The target is a barstar (barnase inhibitor) domain-containing protein from Cyanobacteriota.

Target sequence, whose residues carry no prefix: MNQHVAFMTSQPSPVVAANRQPTVEKVIEALSGQGIQVFYLDGREIYNKETFLTKAATAMNFPSYFGGNWDAFEECITDLTWYPAEKYVVIYERPDILAQADPTAWQTALDILRAAEEYWQAKNIPLNVFLLN

Starting antibody Fv, with heavy (H:) and light (L:) chains each numbered sequentially: VH: EVQLVQSGAEVKKPGASVKVSCKASGYTFTKYKMHWVRQAPGQGLEWIGYIYPPLGRTTYARKFQGRVTMTADTSTSTVYMELSSLRSEDTAVYYCAREARGGSGYFHYWGQGTLVTVSS VL: DVQVTQSPSSLSASVGDRVTITCRSSQSLLNSIGKNTLSWYLHKPGKAPQLLIYEASKRASGVPDRFSGSGSGTDFTLTISSLQPEDFATYYCQQYLDSPITFGQGTKVEIK

Modelled complex:
């Protein structure tokens, strides 16, 4: 089973500000402690193409030349030279919000994330995407 | 120095196919998309599509979908554009053009152009 | 698809004249990170297009100061402050907000 399509078992949804969920924070801390570069997408703030691209660019610290479109997202997530690592993890909480609000953007984001997983796997630098509800 | 060197002019009959090459040098080939743009006589610039070499991902303008195929050979840093079922309207100069980094789809670097003539 | 339309389709001007060309987009070209995704090219017969302006207002390397771009959203202008004999060419605007990439129909500038 490919890990990028599975939800983390027993993981509650993370919280922002007043109601943070410590389980996701603990997972992020544990992964970072293993030398894994972790990127977190809070899907409660992501409801269309623009918010996805903006939040992804911030979370992954895309360079100033980021073009602000899907093609640019694909290029940057298959580059990551500004964040070298031996393993990457993307934790995307509440992707259902984008999936419902903007299904076309959701499908495009998912296709690019899956293509990025395949690209990095071929380079022996795994990038795994975890979708959490 | 970035260079894009294209294959030479082609003369084809209607119904045939043409394959134009674009050899890149002076940059990291797998970091940038390569686009193809053409100009028919008396016409403006027309975007055909692009290929992203590390993934082999292509996007084509709707007008060319089904007739164009772009491929990349990372070992030779070469992109190919093949256009099939040629018509007289496909007579044009075909350019490869390298996209700016980060998916910013403007083109500072262009190949020298390849004239494709389709005549009965 | 995003369409861009240039005006005028052609013009005649004398050396030293100020020339303006407009480009109008069917939708805003301001992307999610605040950049105007509009470029301008100069194109002469027998030569590859030459990038003049990107991000609506930034001059490409090696482009003379007489070329400037302005505008935001849907309305953009290329200005040549003092036309030179080598500026006889066709000029194109191009949007790169998303694929498919589209060019304006061109503006032919003839020196008289």

All structures and outcomes here come from computational predictions, not measurements.

In CDR-L1, L:Ser32 touches Glu50 and makes a backbone hydrogen bond to Thr54. Would the L:S32F mutant bind more weakly than the starting design, or more strongly?

More strongly, the prediction says, and it becomes the current lead. L:Phe32 lies against Glu50, Leu53 and Gly68. The added surface contact probably outweighs the loss of hydrogen bonds here and at H:Ser104 and L:Ser99.

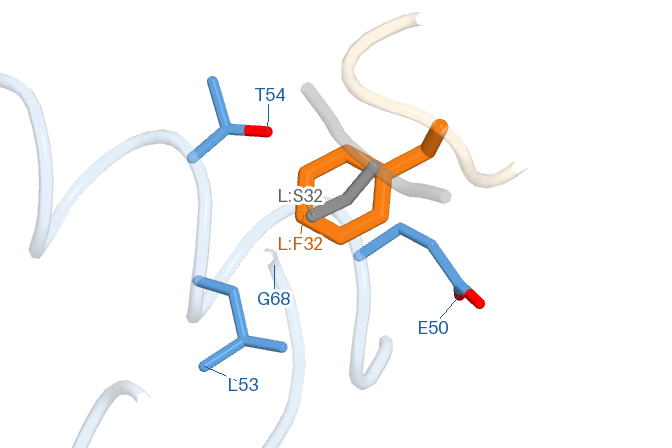
L:S32F, with the old side chain gray, the new one orange, and target residues Glu50, Leu53, Thr54 and Gly68 blue. Throughout, dashed lines are the polar contacts of just the one model drawn; the text counts only contacts that most of the models share.

H:Arg101 in CDR-H3 rests on Tyr65, hydrogen-bonds to it and forms a salt bridge with Asp79. How does H:R101K rate as a mutation?

Neutral, as modelled, so it is not kept. Lysine loses the polar bonds but still leans on Tyr65, suggesting that those bonds add little.

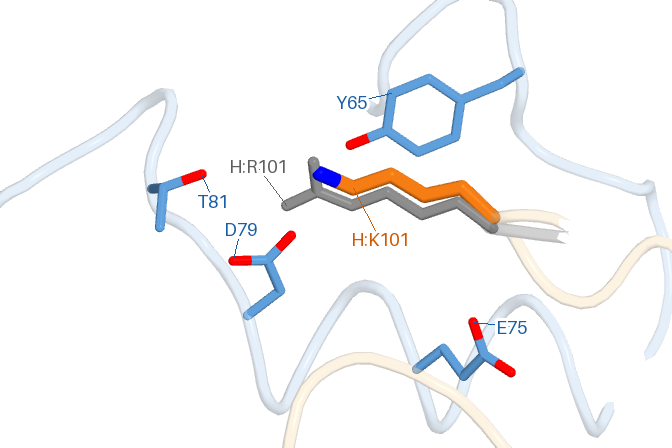
H:R101K beside target residues Tyr65, Glu75 and Asp79.

L:Asp98 in CDR-L3 forms a salt bridge with Lys49. Is the L:D98Y mutant worse at binding than the current lead?

No, they are predicted to be comparable, and aspartate stays. The tyrosine finds no lasting partner, while H:Arg57 gains a salt bridge to Asp71. The Lys49 bridge appears dispensable.

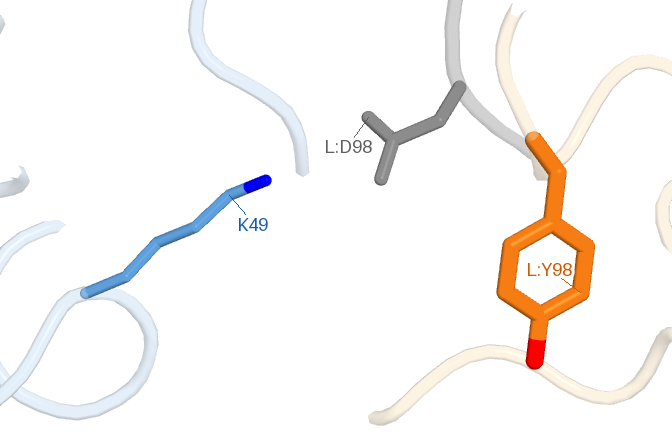
L:D98Y with target residue Lys49.

L:Phe32 covers Glu50, Leu53 and Gly68. Does L:F32Y improve, impair or maintain binding?

It is expected to maintain it, leaving the lead unchanged. Tyrosine covers the same residues, though the bridge from L:Asp98 to Lys49 drops out. The ring seems to be what counts, with or without a hydroxyl.

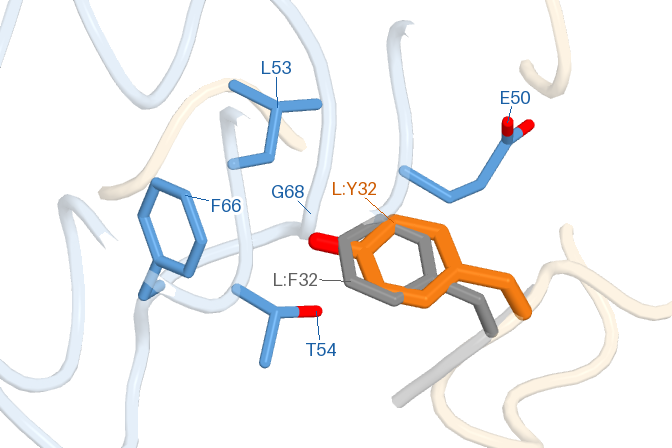
L:F32Y among target residues Glu50, Leu53 and Gly68.

The backbone of H:Gly102 in CDR-H3 hydrogen-bonds to Glu75 and to the backbone of Gly67. Would H:G102A weaken binding or strengthen it?

Probably neither: the predictions are roughly equal, and glycine stays. Alanine trades both bonds for contact with Glu75, which H:Lys33 also presses against, while H:Arg101 loses its polar links to Tyr65 and Asp79. The new packing may offset these losses.

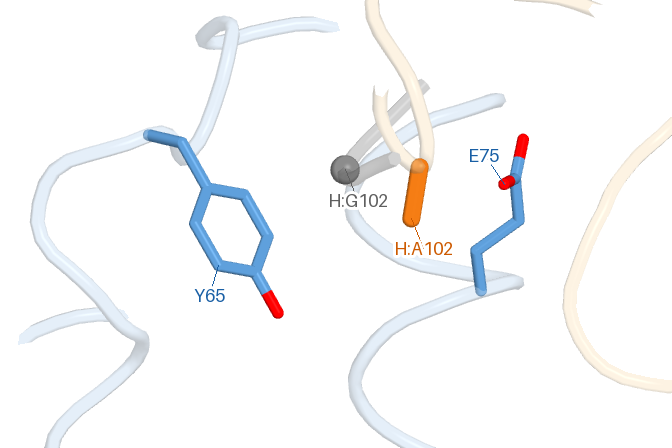
H:G102A near target residues Tyr65 and Glu75.

H:Ser104, also in CDR-H3, only grazes Tyr65 and Gly67 in the current lead. How would you rate H:S104R?

Beneficial, by the prediction, and this mutant takes the lead. H:Arg104 lies along Tyr65 and hydrogen-bonds to its backbone, and H:Arg57 picks up a salt bridge to Asp71. The longer side chain probably spans a gap that serine leaves open, and its charge may suit this acidic target.

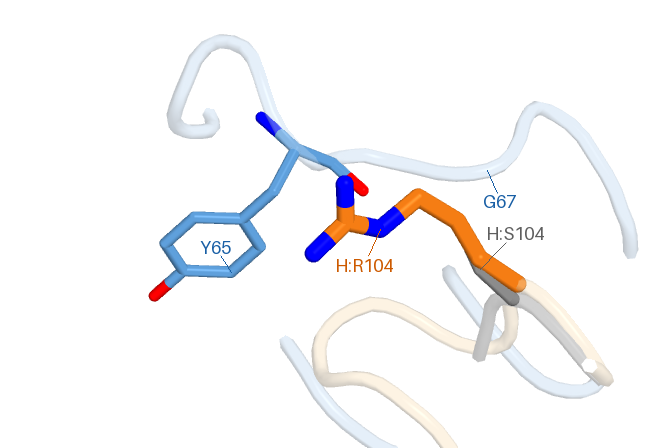
H:S104R next to target residues Tyr65 and Gly67.

With H:Arg104 in place, H:Arg101 still engages Tyr65 and Asp79. Is H:R101K worse than the current lead in this setting?

No, their computed binding is comparable, and arginine remains. Lysine keeps both the Tyr65 packing and the Asp79 bridge, giving up only a hydrogen bond that again looks expendable.

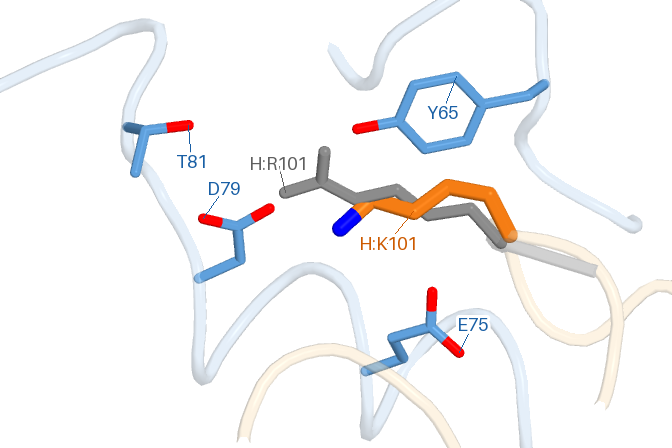
H:R101K with target residues Tyr65, Asp79 and Thr81.

H:Lys33 in CDR-H1 touches Asp71, hydrogen-bonds to its backbone and forms salt bridges with Glu74 and Glu75. Would you expect H:K33R to improve, impair or maintain binding?

It improves predicted binding and is carried forward. Arginine preserves those contacts, adds a bridge to Asp71 and lies against Glu75. Its broad guanidinium group can plausibly serve this acidic cluster better than lysine's single amine. Meanwhile H:Arg57 switches from Asp71 to Asp111, and L:Asp98 lets go of Lys49.

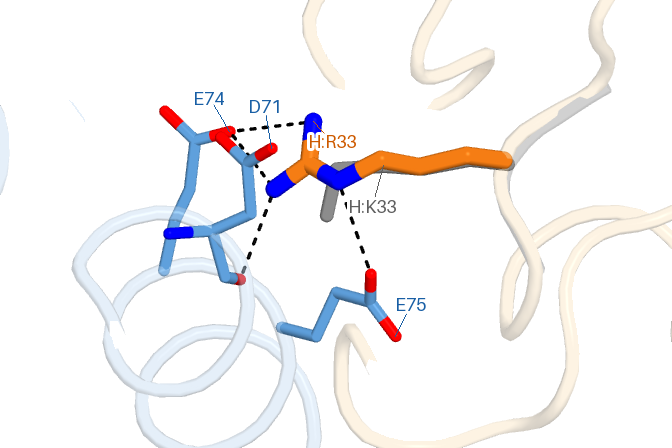
H:K33R facing target residues Asp71, Glu74 and Glu75.

H:Gly103 in CDR-H3 hydrogen-bonds through its backbone to Asn69 and Glu75. Would the H:G103R mutant bind more weakly or more strongly than the current lead?

Far more weakly, as modelled, so it is dropped. Arginine contacts Asn69, Asp71 and Ala72 and forms a salt bridge with Asp71, but the backbone bond to Glu75 disappears, as does the packing of H:Tyr50 against Asp71. A large side chain probably crowds a spot where glycine lets the loop sit close.

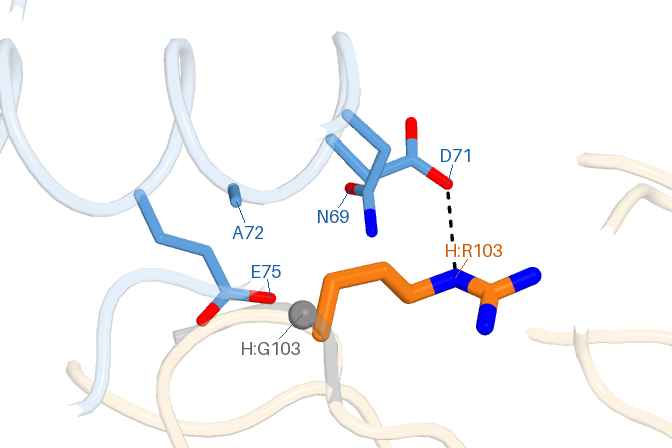
H:G103R amid target residues Asn69, Asp71, Ala72 and Glu75.

H:Lys31 in CDR-H1 lies against Asp79 and forms a salt bridge with it. How does H:K31S rate?

Neutral in the prediction, so the lead stands. Serine loses Asp79 and merely brushes Glu75. The bridge may be worth little because water competes for both charges.

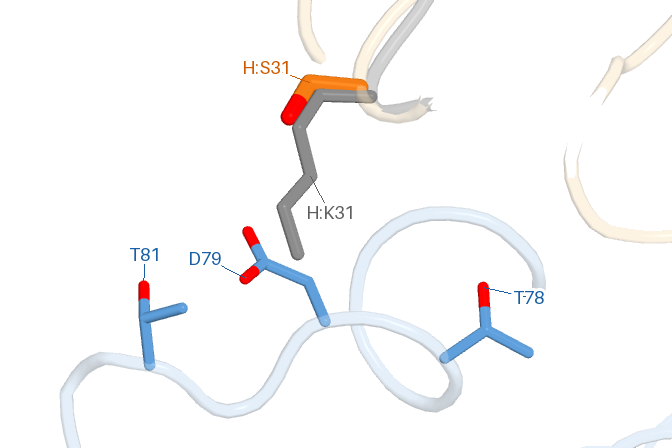
H:K31S near target residues Thr78, Asp79 and Thr81.

H:Pro54 in CDR-H2 sits against Tyr119. Is the H:P54Y mutant a worse binder than the current lead?

Yes, it is predicted to be much worse, and proline stays. Tyrosine still reaches Tyr119, but H:Leu55 loses Thr78, H:Arg57 loses Asp111 and L:Ile33 loses Gly67. Such scattered losses suggest that replacing the compact, rigid proline reshapes the loop or shifts the whole antibody.

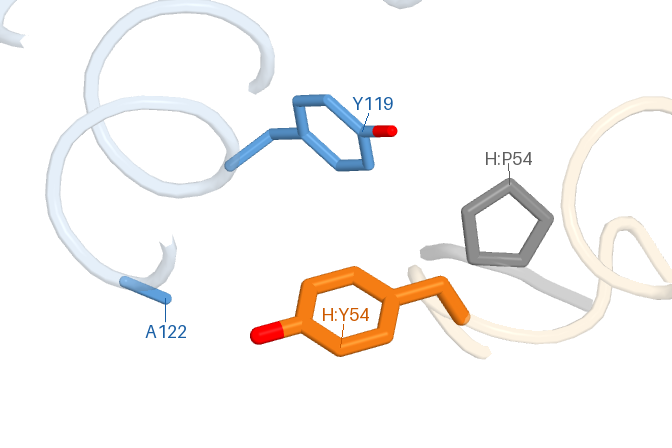
H:P54Y beside target residues Tyr119 and Ala122.

Now that the lead carries H:Arg33, H:Arg101 retains its contacts with Tyr65 and Asp79. Does H:R101K improve, impair or maintain binding here?

It maintains computed binding and is not adopted. Lysine keeps only the Tyr65 packing. The bridge from H:Arg57 to Asp111 also goes, so that pairing seems inessential.

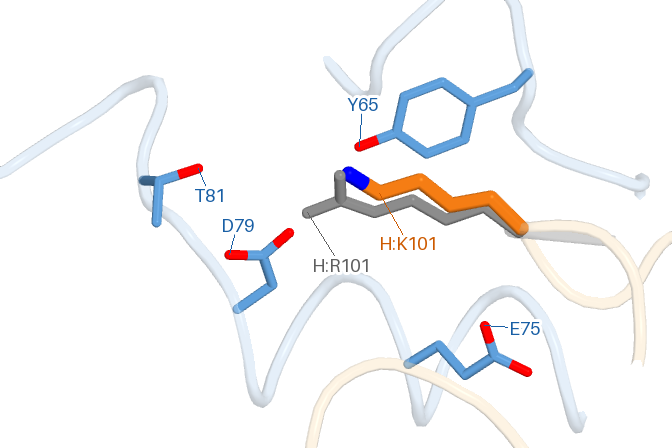
H:R101K alongside target residues Tyr65, Glu75 and Asp79.

H:Lys31 remains paired with Asp79. Would H:K31A make binding weaker or stronger?

Probably neither, since the predictions are about level, and lysine is retained. Like serine, alanine only skims Glu75, which supports the idea that this position contributes little.

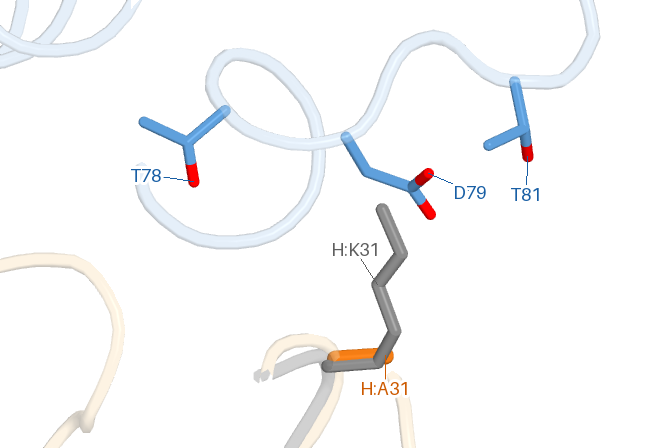
H:K31A with target residues Thr78, Asp79 and Thr81.

H:Arg101 offers a charge to Asp79, and both packing and a hydrogen bond to Tyr65. How would you rate the nonpolar replacement H:R101L?

Neutral, as computed, and the lead is unchanged. Leucine rests on Tyr65 without either polar bond, and H:Lys31 eases away from Asp79. Arginine, lysine and leucine all present an aliphatic stretch to the ring, which may be all this position needs.

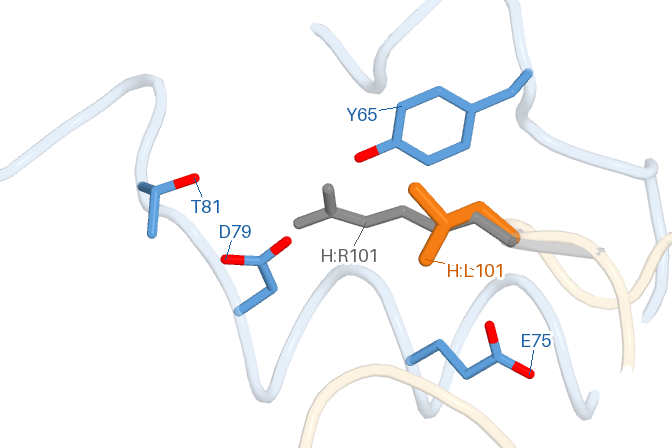
H:R101L next to target residues Tyr65, Glu75 and Asp79.

H:Arg57 in CDR-H2 lies against Glu74 and forms salt bridges with it and Asp111. Is the H:R57Y mutant worse at binding than the current lead?

Yes, far worse by prediction, so arginine stays. The mutant cannot be placed reliably on the target, so its contacts are unknown. Losing the positive charge beside Glu74 is a plausible cause, as is a poor fit of the ring.

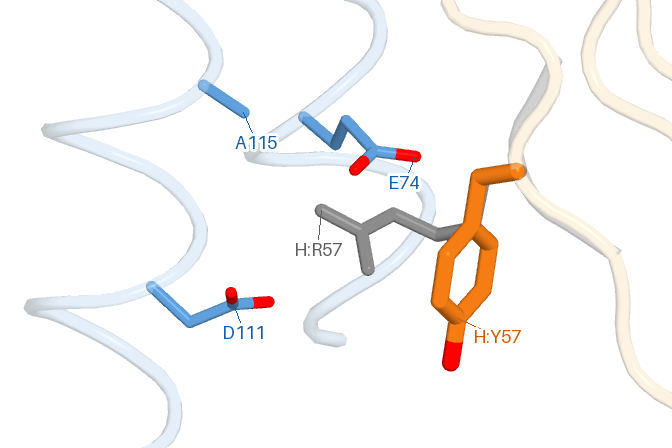
H:R57Y laid onto the current lead's pose, with target residues Glu74, Asp111 and Ala115.

Which design comes out best overall?

The one combining L:S32F, H:S104R and H:K33R. It is predicted to bind far better than the starting design, and its interface is modelled with confidence.

Its sequence: VH: EVQLVQSGAEVKKPGASVKVSCKASGYTFTKYRMHWVRQAPGQGLEWIGYIYPPLGRTTYARKFQGRVTMTADTSTSTVYMELSSLRSEDTAVYYCAREARGGRGYFHYWGQGTLVTVSS VL: DVQVTQSPSSLSASVGDRVTITCRSSQSLLNFIGKNTLSWYLHKPGKAPQLLIYEASKRASGVPDRFSGSGSGTDFTLTISSLQPEDFATYYCQQYLDSPITFGQGTKVEIK

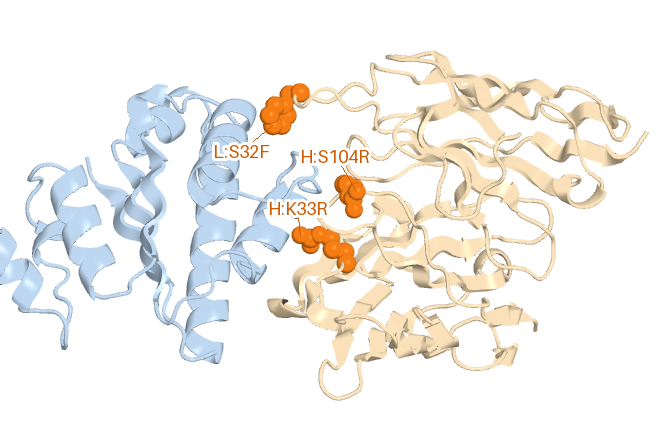
The whole final complex, with the target pale blue, the binder pale orange and the side chains changed by L:S32F, H:S104R and H:K33R as orange spheres.

So what does this target want from a binder?

The predictions favor well-placed positive charge facing Asp71, Glu74 and Glu75, supplied by H:Arg33 and H:Arg57. Around that core they favor a long side chain reaching Tyr65, as H:Arg104 does, and an aromatic ring over Glu50, Leu53 and Gly68, from either L:Phe32 or L:Tyr32. H:Tyr50, H:Tyr52, H:Leu55 and L:Ile33 also line the interface, but no mutant tests them.

Not every salt bridge matters to predicted binding. Those of H:Lys31, H:Arg101 and L:Asp98 can each be given up, and alanine is also tolerated in place of H:Gly102. The predictions argue against bulk at H:Gly103 or H:Pro54 and against trading H:Arg57 for an uncharged ring, though each warning rests on one substitution. Even on this acidic surface, an extra arginine appears to help only where there is room for it.